Engineer: The binder covers a patch of the phosphocarrier protein HPr from Eubacterium, where parts of helices and strands meet the adjoining loops. It is an antibody Fv, with its heavy chain (HC) and light chain (LC) each numbered sequentially.

Target: MKSFKHNIKDELGLHARPASVLATEAKKYSSKITVTANDKTVDGASMIGLMTMALKHGQEITINIEGDDEDNAYAGLQALCQESV

Starting design: VH: EVQLQESGPSLVKPSQTLSLTCSVTGDSITRYYWSWIRKFPGNKLEYMGYISSNGSTTYHPSLKSRISITRDTSKNQYYLQLNSVTTEDTATYYCARYSYYYWGQGTSVTVSS VL: DIVLTQSPATLSVTPGDSVSLSCRASQSIFDDLHWYQQKSHESPRLLIKYASKLLSGIPSRFSGSGSGTDFTLSINSVETEDFGMYFCQQEALQPYTFGGGTKLEIK

In silico complex, binder last:
Amino acid sequence: MKSFKHNIKDELGLHARPASVLATEAKKYSSKITVTANDKTVDGASMIGLMTMALKHGQEITINIEGDDEDNAYAGLQALCQESV
Amino acid sequence: EVQLQESGPSLVKPSQTLSLTCSVTGDSITRYYWSWIRKFPGNKLEYMGYISSNGSTTYHPSLKSRISITRDTSKNQYYLQLNSVTTEDTATYYCARYSYYYWGQGTSVTVSS
Amino acid sequence: DIVLTQSPATLSVTPGDSVSLSCRASQSIFDDLHWYQQKSHESPRLLIKYASKLLSGIPSRFSGSGSGTDFTLSINSVETEDFGMYFCQQEALQPYTFGGGTKLEIK
Repeated sequence: MKSFKHNIKDELGLHARPASVLATEAKKYSSKITVTANDKTVDGASMIGLMTMALKHGQEITINIEGDDEDNAYAGLQALCQESV
Repeated sequence: EVQLQESGPSLVKPSQTLSLTCSVTGDSITRYYWSWIRKFPGNKLEYMGYISSNGSTTYHPSLKSRISITRDTSKNQYYLQLNSVTTEDTATYYCARYSYYYWGQGTSVTVSS
Repeated sequence: DIVLTQSPATLSVTPGDSVSLSCRASQSIFDDLHWYQQKSHESPRLLIKYASKLLSGIPSRFSGSGSGTDFTLSINSVETEDFGMYFCQQEALQPYTFGGGTKLEIK
């Protein structure tokens, strides 16, 4: 299992564009990827799940990753979040 | 190779508790997400819930008042407990690992007086 | 809950025919739709993830398409081993749900 924290830098929060970017990356991996914030946990590959969290600029999220390719998923998701989320 | 095997009673009386075991070999249940899924007569599938690697559970809302998914990491087993069963709980019960490449063979449970 | 409606309920074909199976979601699930096969006396077998991603080991005659609410599983030149039940599933939003299934049977 791998995990990292990220603060949402998009000025409009986790709206459709950054949610789509995150979900698209998560779908590349066989690992289970979840996003936790405000005591809610959603599937990181789910556009609906991510958008319903209604997360705002500067909110901290936790990305949880577990599976056979979790090392690759960790590296890819961490880089993507730094760049685009 | 990862293998999952369901076991438990094939007949349960109404109002009793259904208890099933999933025995896992070839991997540790302290990793991944482990699910229970059932298939009713008439080929309807229902996702019942799961237990995560850290022991957290998520249940289908319609079952939340009477379902429990637990594990025994020393036996490498996880369990389904469904309280207060009715004939509508008659189904074939499957255990499965995310991402659902690995399934048990299923166990048929009839709820009947 | 997100309802998945599969059609037709039964599809009778001769081996060698090409077929399409439909799954419609009650609201947009983007591409978060998966396809399973279940033959008699077997467990479900995952064929396709995320509408169109064919899993390793699944024959290339299977393909998936669609996004939003309308999804299709296609089998190009059905083989005798393909007869059985086909289910779609969404994991976009809990509770996770399955469609009612399509039975593919020999004519």

How do they fit together?

Analyst: Every structure and binding effect here is computed, and none is measured. The HC meets the target's Lys32 and its Glu66 to Asp68 stretch, while the LC covers Lys27 and Ala45 to Ile48. Residues without an HC or LC label belong to the target. Each mutant is built on and compared with the incumbent, the best design so far.

Engineer: What does LC Asp32Thr do?

Analyst: It is predicted to strengthen binding, and the mutant becomes the incumbent. This CDR-L1 position only grazes Ala45 and Ser46 with either side chain. A negative charge is removed, but the contacts do not explain the gain.

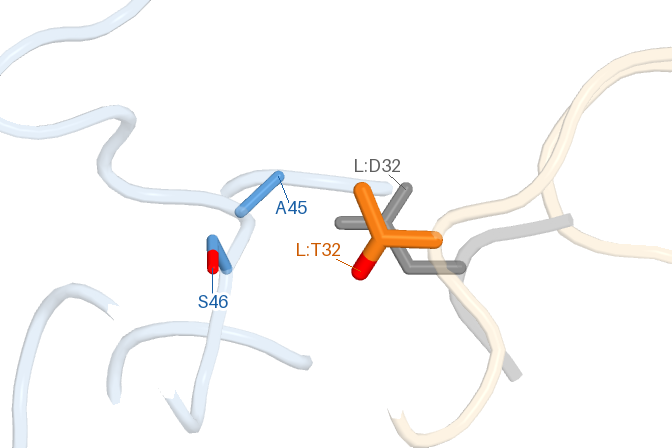
LC Asp32Thr near Ala45 and Ser46, with the old side chain gray, the new one orange and target residues blue. Only one of the repeated predictions is pictured each time, with dashes for its possible hydrogen bonds; only those that persist from model to model count as bonds in the text.

Engineer: What about HC Arg31Leu with LC Leu93Tyr?

Analyst: Predicted binding is much weaker. In the incumbent, HC Arg31 in CDR-H1 forms a salt bridge with Asp68, and LC Leu93 in CDR-L3 rests against Ile48. The mutant cannot be placed reliably, so the lost charge and the bulkier ring both remain suspects.

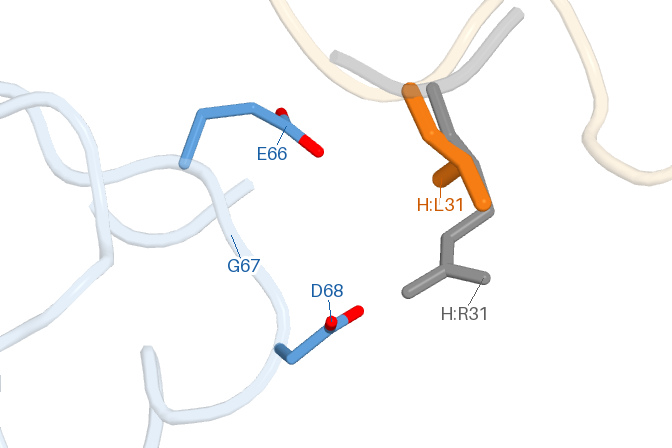
HC Arg31Leu, overlaid on the earlier design's pose, with Glu66, Gly67 and Asp68.

Engineer: And HC Arg31Ala with LC Tyr50Ala?

Analyst: The predicted effect is strongly negative. Alanine can neither pair with Asp68 nor match the ring of LC Tyr50, which lies against Lys27 and Ala45 from CDR-L2. No dependable pose emerges, and the two losses cannot be separated.

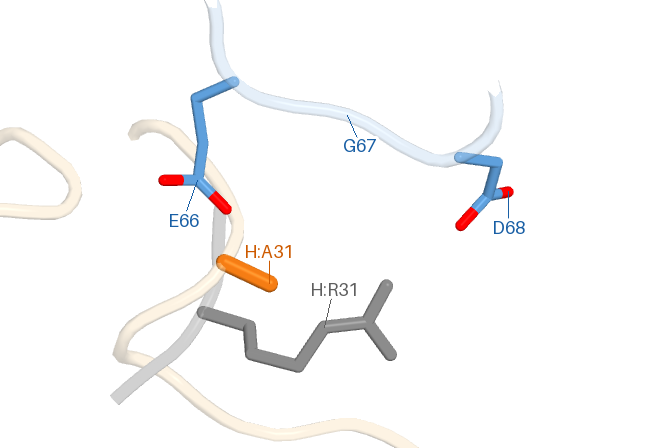
HC Arg31Ala, overlaid on the earlier design's pose, beside Glu66, Gly67 and Asp68.

Engineer: How does LC Asp31Asn fare?

Analyst: It is predicted to bind far more weakly. The CDR-L1 aspartate forms a salt bridge with Lys27, whereas asparagine offers a neutral hydrogen bond and some packing. LC Lys53 also loses its hydrogen bond to the Lys27 backbone. Since the two side chains are similar in shape, the charge probably matters.

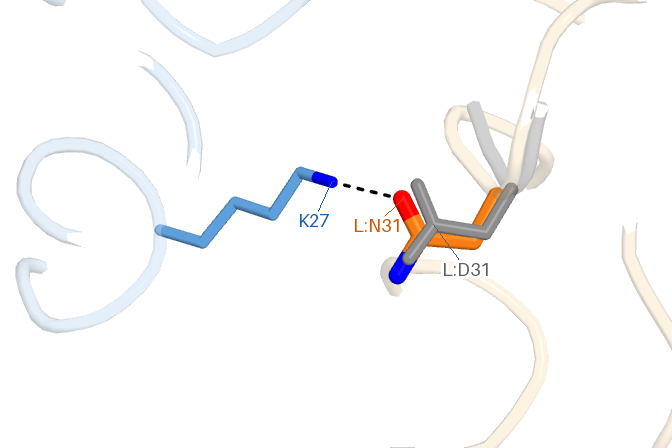
LC Asp31Asn beside Lys27.

Engineer: What happens with LC Ala92Val?

Analyst: This change is predicted to weaken binding sharply. LC Ala92, in CDR-L3, hydrogen-bonds to Ser46 through its backbone. Valine has the same backbone groups, so its branched side chain may crowd that close approach, though the modelled complex is too uncertain to show it.

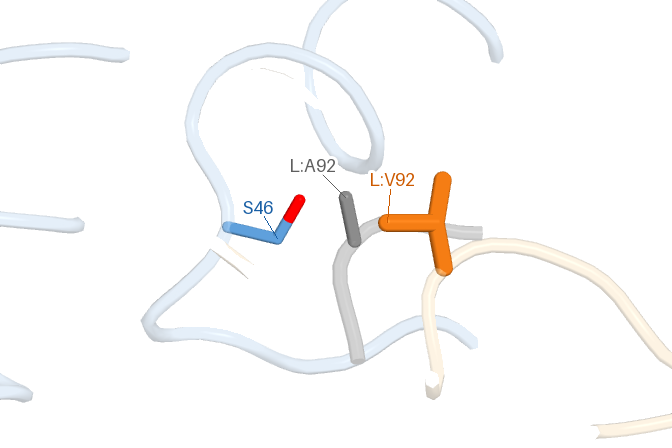
LC Ala92Val beside Ser46.

Engineer: Take HC Ser53Leu with LC Glu91Asp.

Analyst: Predicted binding is far weaker, with no trustworthy pose. HC Ser53 in CDR-H2 nestles against Glu66 and hydrogen-bonds to it, which leucine's side chain cannot do. LC Glu91 in CDR-L3 sits near the like-charged Asp43, and aspartate keeps that charge on a shorter arm. Either change could be responsible.

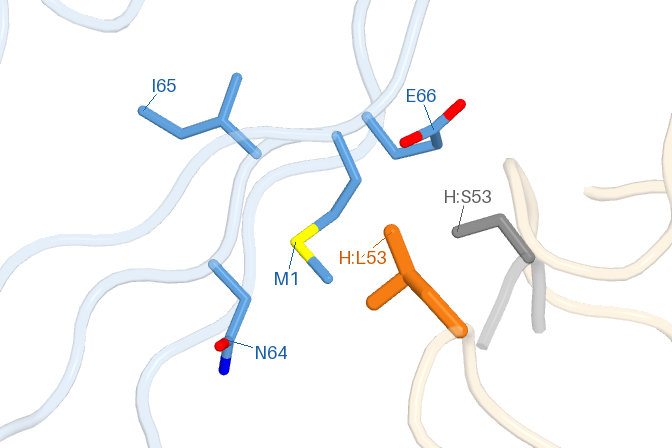
HC Ser53Leu with Met1, Asn64, Ile65 and Glu66.

Engineer: What about LC Ser28Thr and LC Lys53Tyr together?

Analyst: The pair is predicted to weaken binding greatly. LC Ser28 in CDR-L1 only brushes Ile48, while LC Lys53 in CDR-L2 hydrogen-bonds to the Lys27 backbone. A rigid ring may be a poor substitute for that flexible donor, but the mutant's placement is unresolved and neither change is isolated.

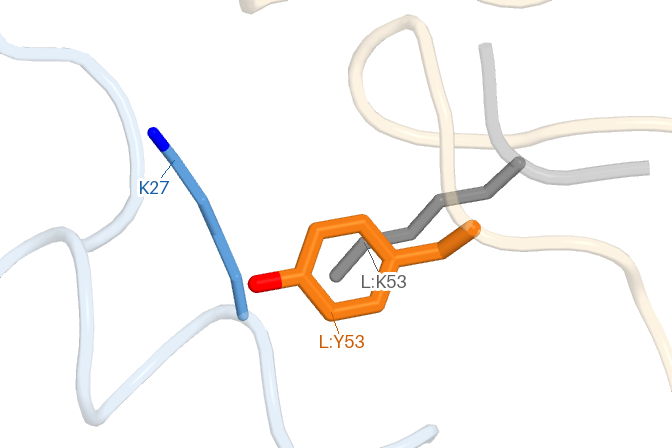
LC Lys53Tyr beside Lys27.

Engineer: And LC Phe30Leu with LC Ala92Tyr?

Analyst: This mutant is predicted to bind much more weakly, and its position on the target is unclear. LC Phe30 in CDR-L1 covers the hydrophobic Met47 and Ile48, and leucine offers less surface. Tyrosine adds bulk beside Ser46, where valine also fared poorly. Both could contribute.

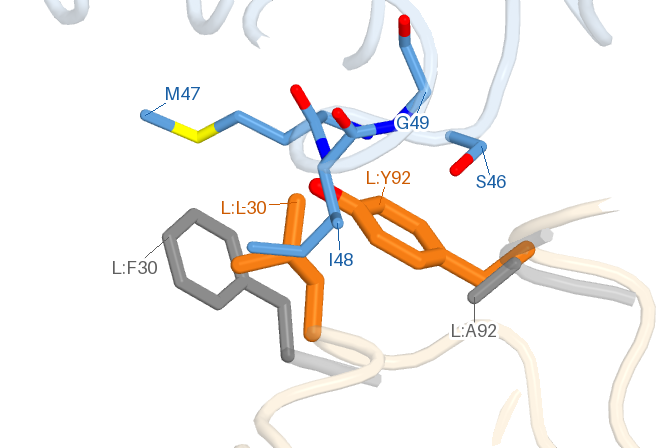
LC Ala92Tyr and LC Phe30Leu, overlaid on the earlier design's pose, with Ser46, Met47, Ile48 and Gly49.

Engineer: What comes of LC Ser28Asn with LC Glu91Ala?

Analyst: The predicted effect is strongly negative. Alanine removes the like charge near Asp43, which might seem helpful, and asparagine replaces a serine that scarcely reaches Ile48. Those contacts do not explain the loss, and there is no reliable new pose to inspect.

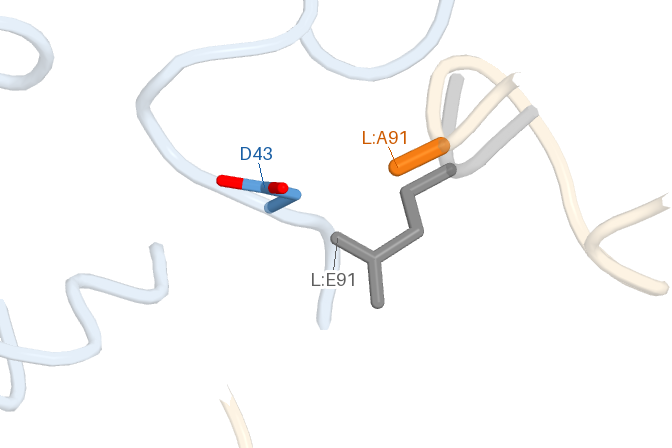
LC Glu91Ala beside Asp43.

Engineer: How about HC Ser53Gly?

Analyst: Predicted binding is weaker. Glycine hydrogen-bonds to Glu66 through its backbone, but gives up serine's side-chain bond and packing. A small hydroxyl-bearing side chain seems to suit this carboxylate better than the backbone alone.

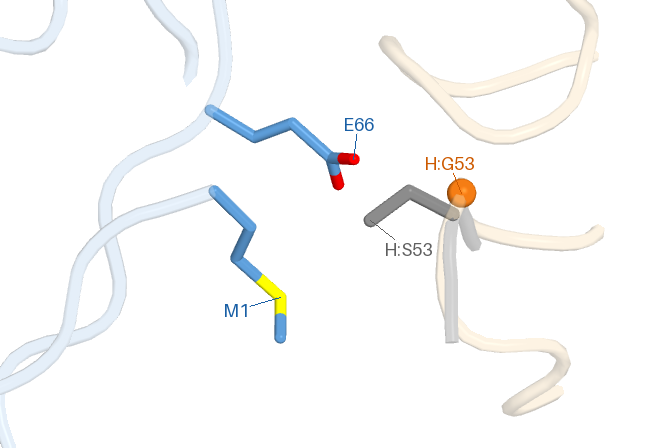
HC Ser53Gly with Met1 and Glu66.

Engineer: What do HC Gly55Glu and HC Ser99Pro do together?

Analyst: The mutant is predicted to bind more tightly, so both changes enter the incumbent. HC position 55, in CDR-H2, has no lasting target contact before or after. In CDR-H3, the serine had none either, and the proline just skims Ser30. Elsewhere, LC Asp31 gains packing against Lys27, while LC Lys53 loses its bond to the Lys27 backbone. Proline may stiffen the loop, but neither change can be credited alone.

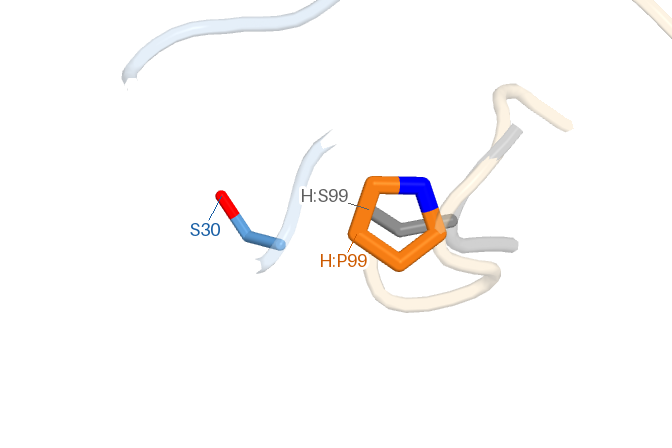
HC Ser99Pro near Ser30.

Engineer: And HC Ser53Lys?

Analyst: It is predicted to weaken binding severely. Serine's hydrogen bond to Glu66 gives way to an unresolved complex, even though lysine could in principle pair with glutamate. Taken with the glycine and leucine mutants, this suggests that a short donor fits here and that opposite charge is not enough.

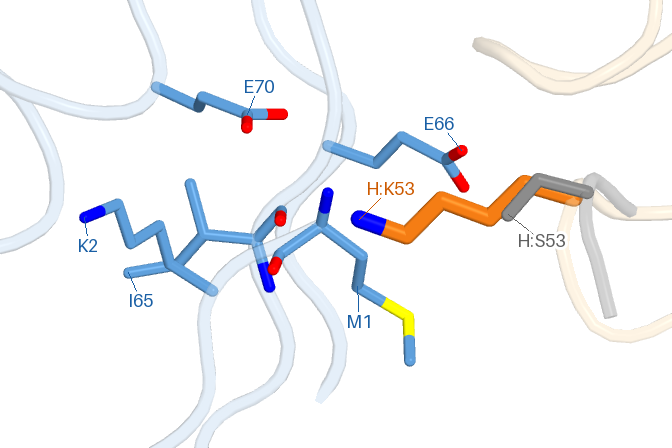
HC Ser53Lys, overlaid on the earlier design's pose, with Met1, Lys2, Ile65, Glu66 and Glu70.

Engineer: What about HC Arg31Ser with LC Ala92Val?

Analyst: Predicted binding is much weaker, without a credible pose. In this incumbent HC Arg31 only skirts Glu66, Gly67 and Asp68, while LC Ala92 keeps its backbone bond to Ser46. Valine alone had a large predicted cost earlier and could account for this result, so we learn little about the serine.

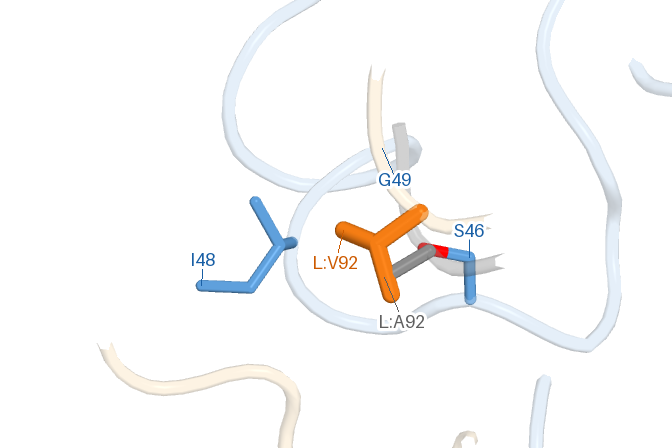
LC Ala92Val, overlaid on the earlier design's pose, with Ser46, Ile48 and Gly49.

Engineer: How does LC Asp31Asn behave on the current incumbent?

Analyst: The predicted effect is negative, though less so than before. Aspartate's salt bridge and packing with Lys27 are replaced by a hydrogen bond. The same direction in two backgrounds supports the inference that this lysine prefers a charged partner.

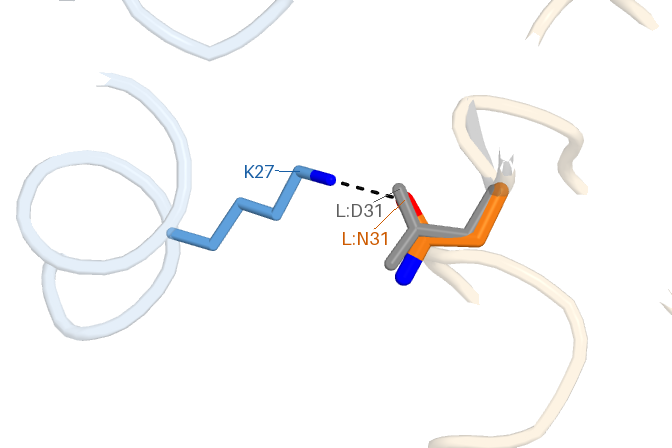
LC Asp31Asn with Lys27.

Engineer: Consider HC Tyr33Gly with LC Leu93Ile.

Analyst: Together they are predicted to weaken binding. The CDR-H1 ring that lay against Lys32 is gone, and glycine makes only glancing contact with Glu66. Isoleucine still packs against Ile48. HC Tyr50 takes up contact with Lys32 and hydrogen-bonds to Glu66, as does the HC Ser53 backbone. However, HC Tyr32 loses its backbone bond to Glu66, and LC Asp31 its packing against Lys27. The missing ring is the likelier cause, though it is not isolated.

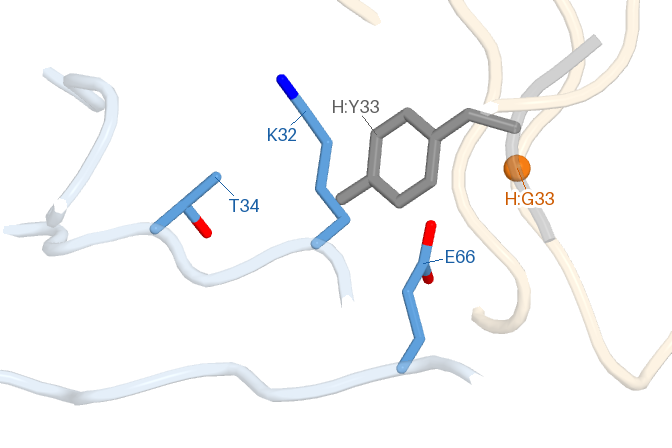
HC Tyr33Gly with Lys32, Thr34 and Glu66.

Engineer: And HC Pro99Asp with LC Tyr50Phe?

Analyst: This mutant is predicted to bind far more weakly. Aspartate brings charge and flexibility where proline skimmed Ser30, and phenylalanine drops the hydroxyl from the ring lying against Lys27 and Ala45. With the new arrangement uncertain, neither can be singled out.

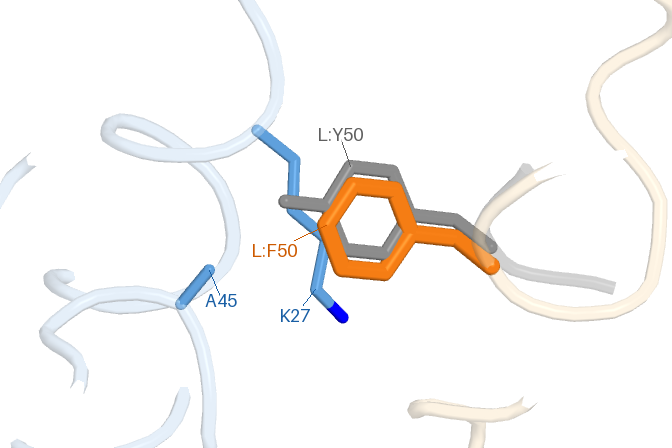
LC Tyr50Phe with Lys27 and Ala45.

Engineer: What happens with HC Asn54Ser and LC Thr32Asp?

Analyst: Predicted binding is stronger, and both changes pass into the incumbent. In CDR-H2, asparagine's faint contact with Met1 disappears. The restored LC Asp32 forms a salt bridge with Lys27, where threonine only grazed Ala45 and Ser46, and LC Ile29 gains packing against Ile48. The bridge is a plausible contributor, but the serine may share the credit. Aspartate lacked that bridge at the start, so its value seems to depend on the surrounding design.

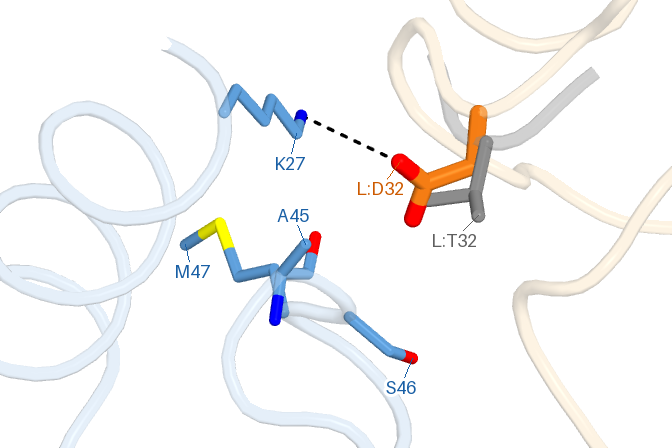
LC Thr32Asp with Lys27, Ala45, Ser46 and Met47.

Engineer: How about HC Tyr98Val with LC Asp31Asn?

Analyst: The predicted effect is strongly negative, and the pose is indeterminate. Valine removes the CDR-H3 ring that lies against Lys32, while asparagine gives up a salt bridge with Lys27. Asparagine was already predicted to be costly alone, so valine's share is unknown.

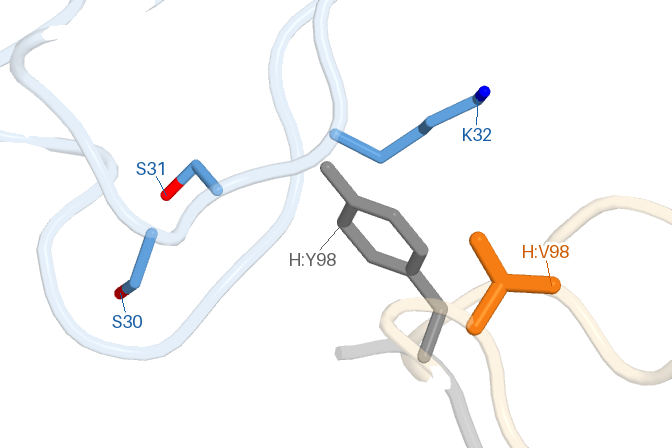
HC Tyr98Val with Ser30, Ser31 and Lys32.

Engineer: Which design comes out best overall?

Analyst: The one carrying HC Asn54Ser, HC Gly55Glu and HC Ser99Pro, with LC position 32 back at aspartate. It is predicted to bind far more tightly than the start, with moderate confidence in the modelled interface. None of those HC residues makes a substantial target contact, so any benefit from them may be indirect.

Final design: VH: EVQLQESGPSLVKPSQTLSLTCSVTGDSITRYYWSWIRKFPGNKLEYMGYISSSESTTYHPSLKSRISITRDTSKNQYYLQLNSVTTEDTATYYCARYPYYYWGQGTSVTVSS VL: DIVLTQSPATLSVTPGDSVSLSCRASQSIFDDLHWYQQKSHESPRLLIKYASKLLSGIPSRFSGSGSGTDFTLSINSVETEDFGMYFCQQEALQPYTFGGGTKLEIK

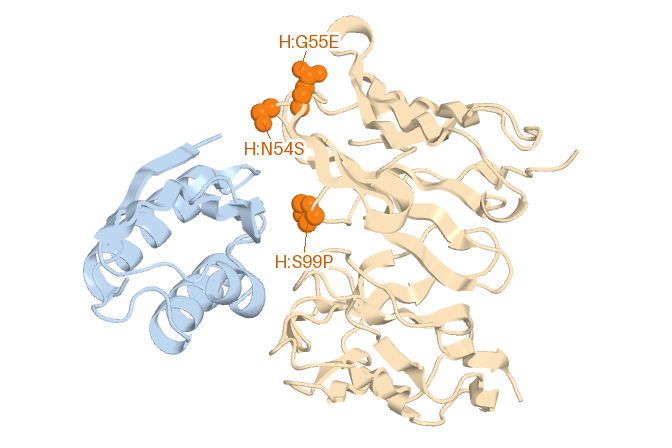
The whole final complex, with the target pale blue, the binder pale orange and side chains that differ from the start as orange spheres.

Engineer: So what does this target want from a binder?

Analyst: The predictions favor negative charge beside Lys27, most clearly at LC Asp31, joined in the final design by LC Asp32. LC Tyr50 lies against that lysine, and LC Lys53 bonds to its backbone. Met47 and Ile48 take hydrophobic cover from LC Phe30, with LC Ile29 and LC Leu93 adding to it at Ile48. Lys32 is met by the rings of HC Tyr33 and HC Tyr98 and a hydrogen bond from LC Tyr96, while HC Tyr32 engages Glu66 through Asp68. Support for keeping these hydrophobic and aromatic residues comes only from the modelled contacts and from paired changes.

The single changes give firmer guidance. The predictions favor a small side chain at LC position 92 beside Ser46, and a short hydroxyl donor at HC position 53 beside Glu66. They argue against adding bulk at either site, stripping HC Ser53 down to glycine, or neutralizing LC Asp31.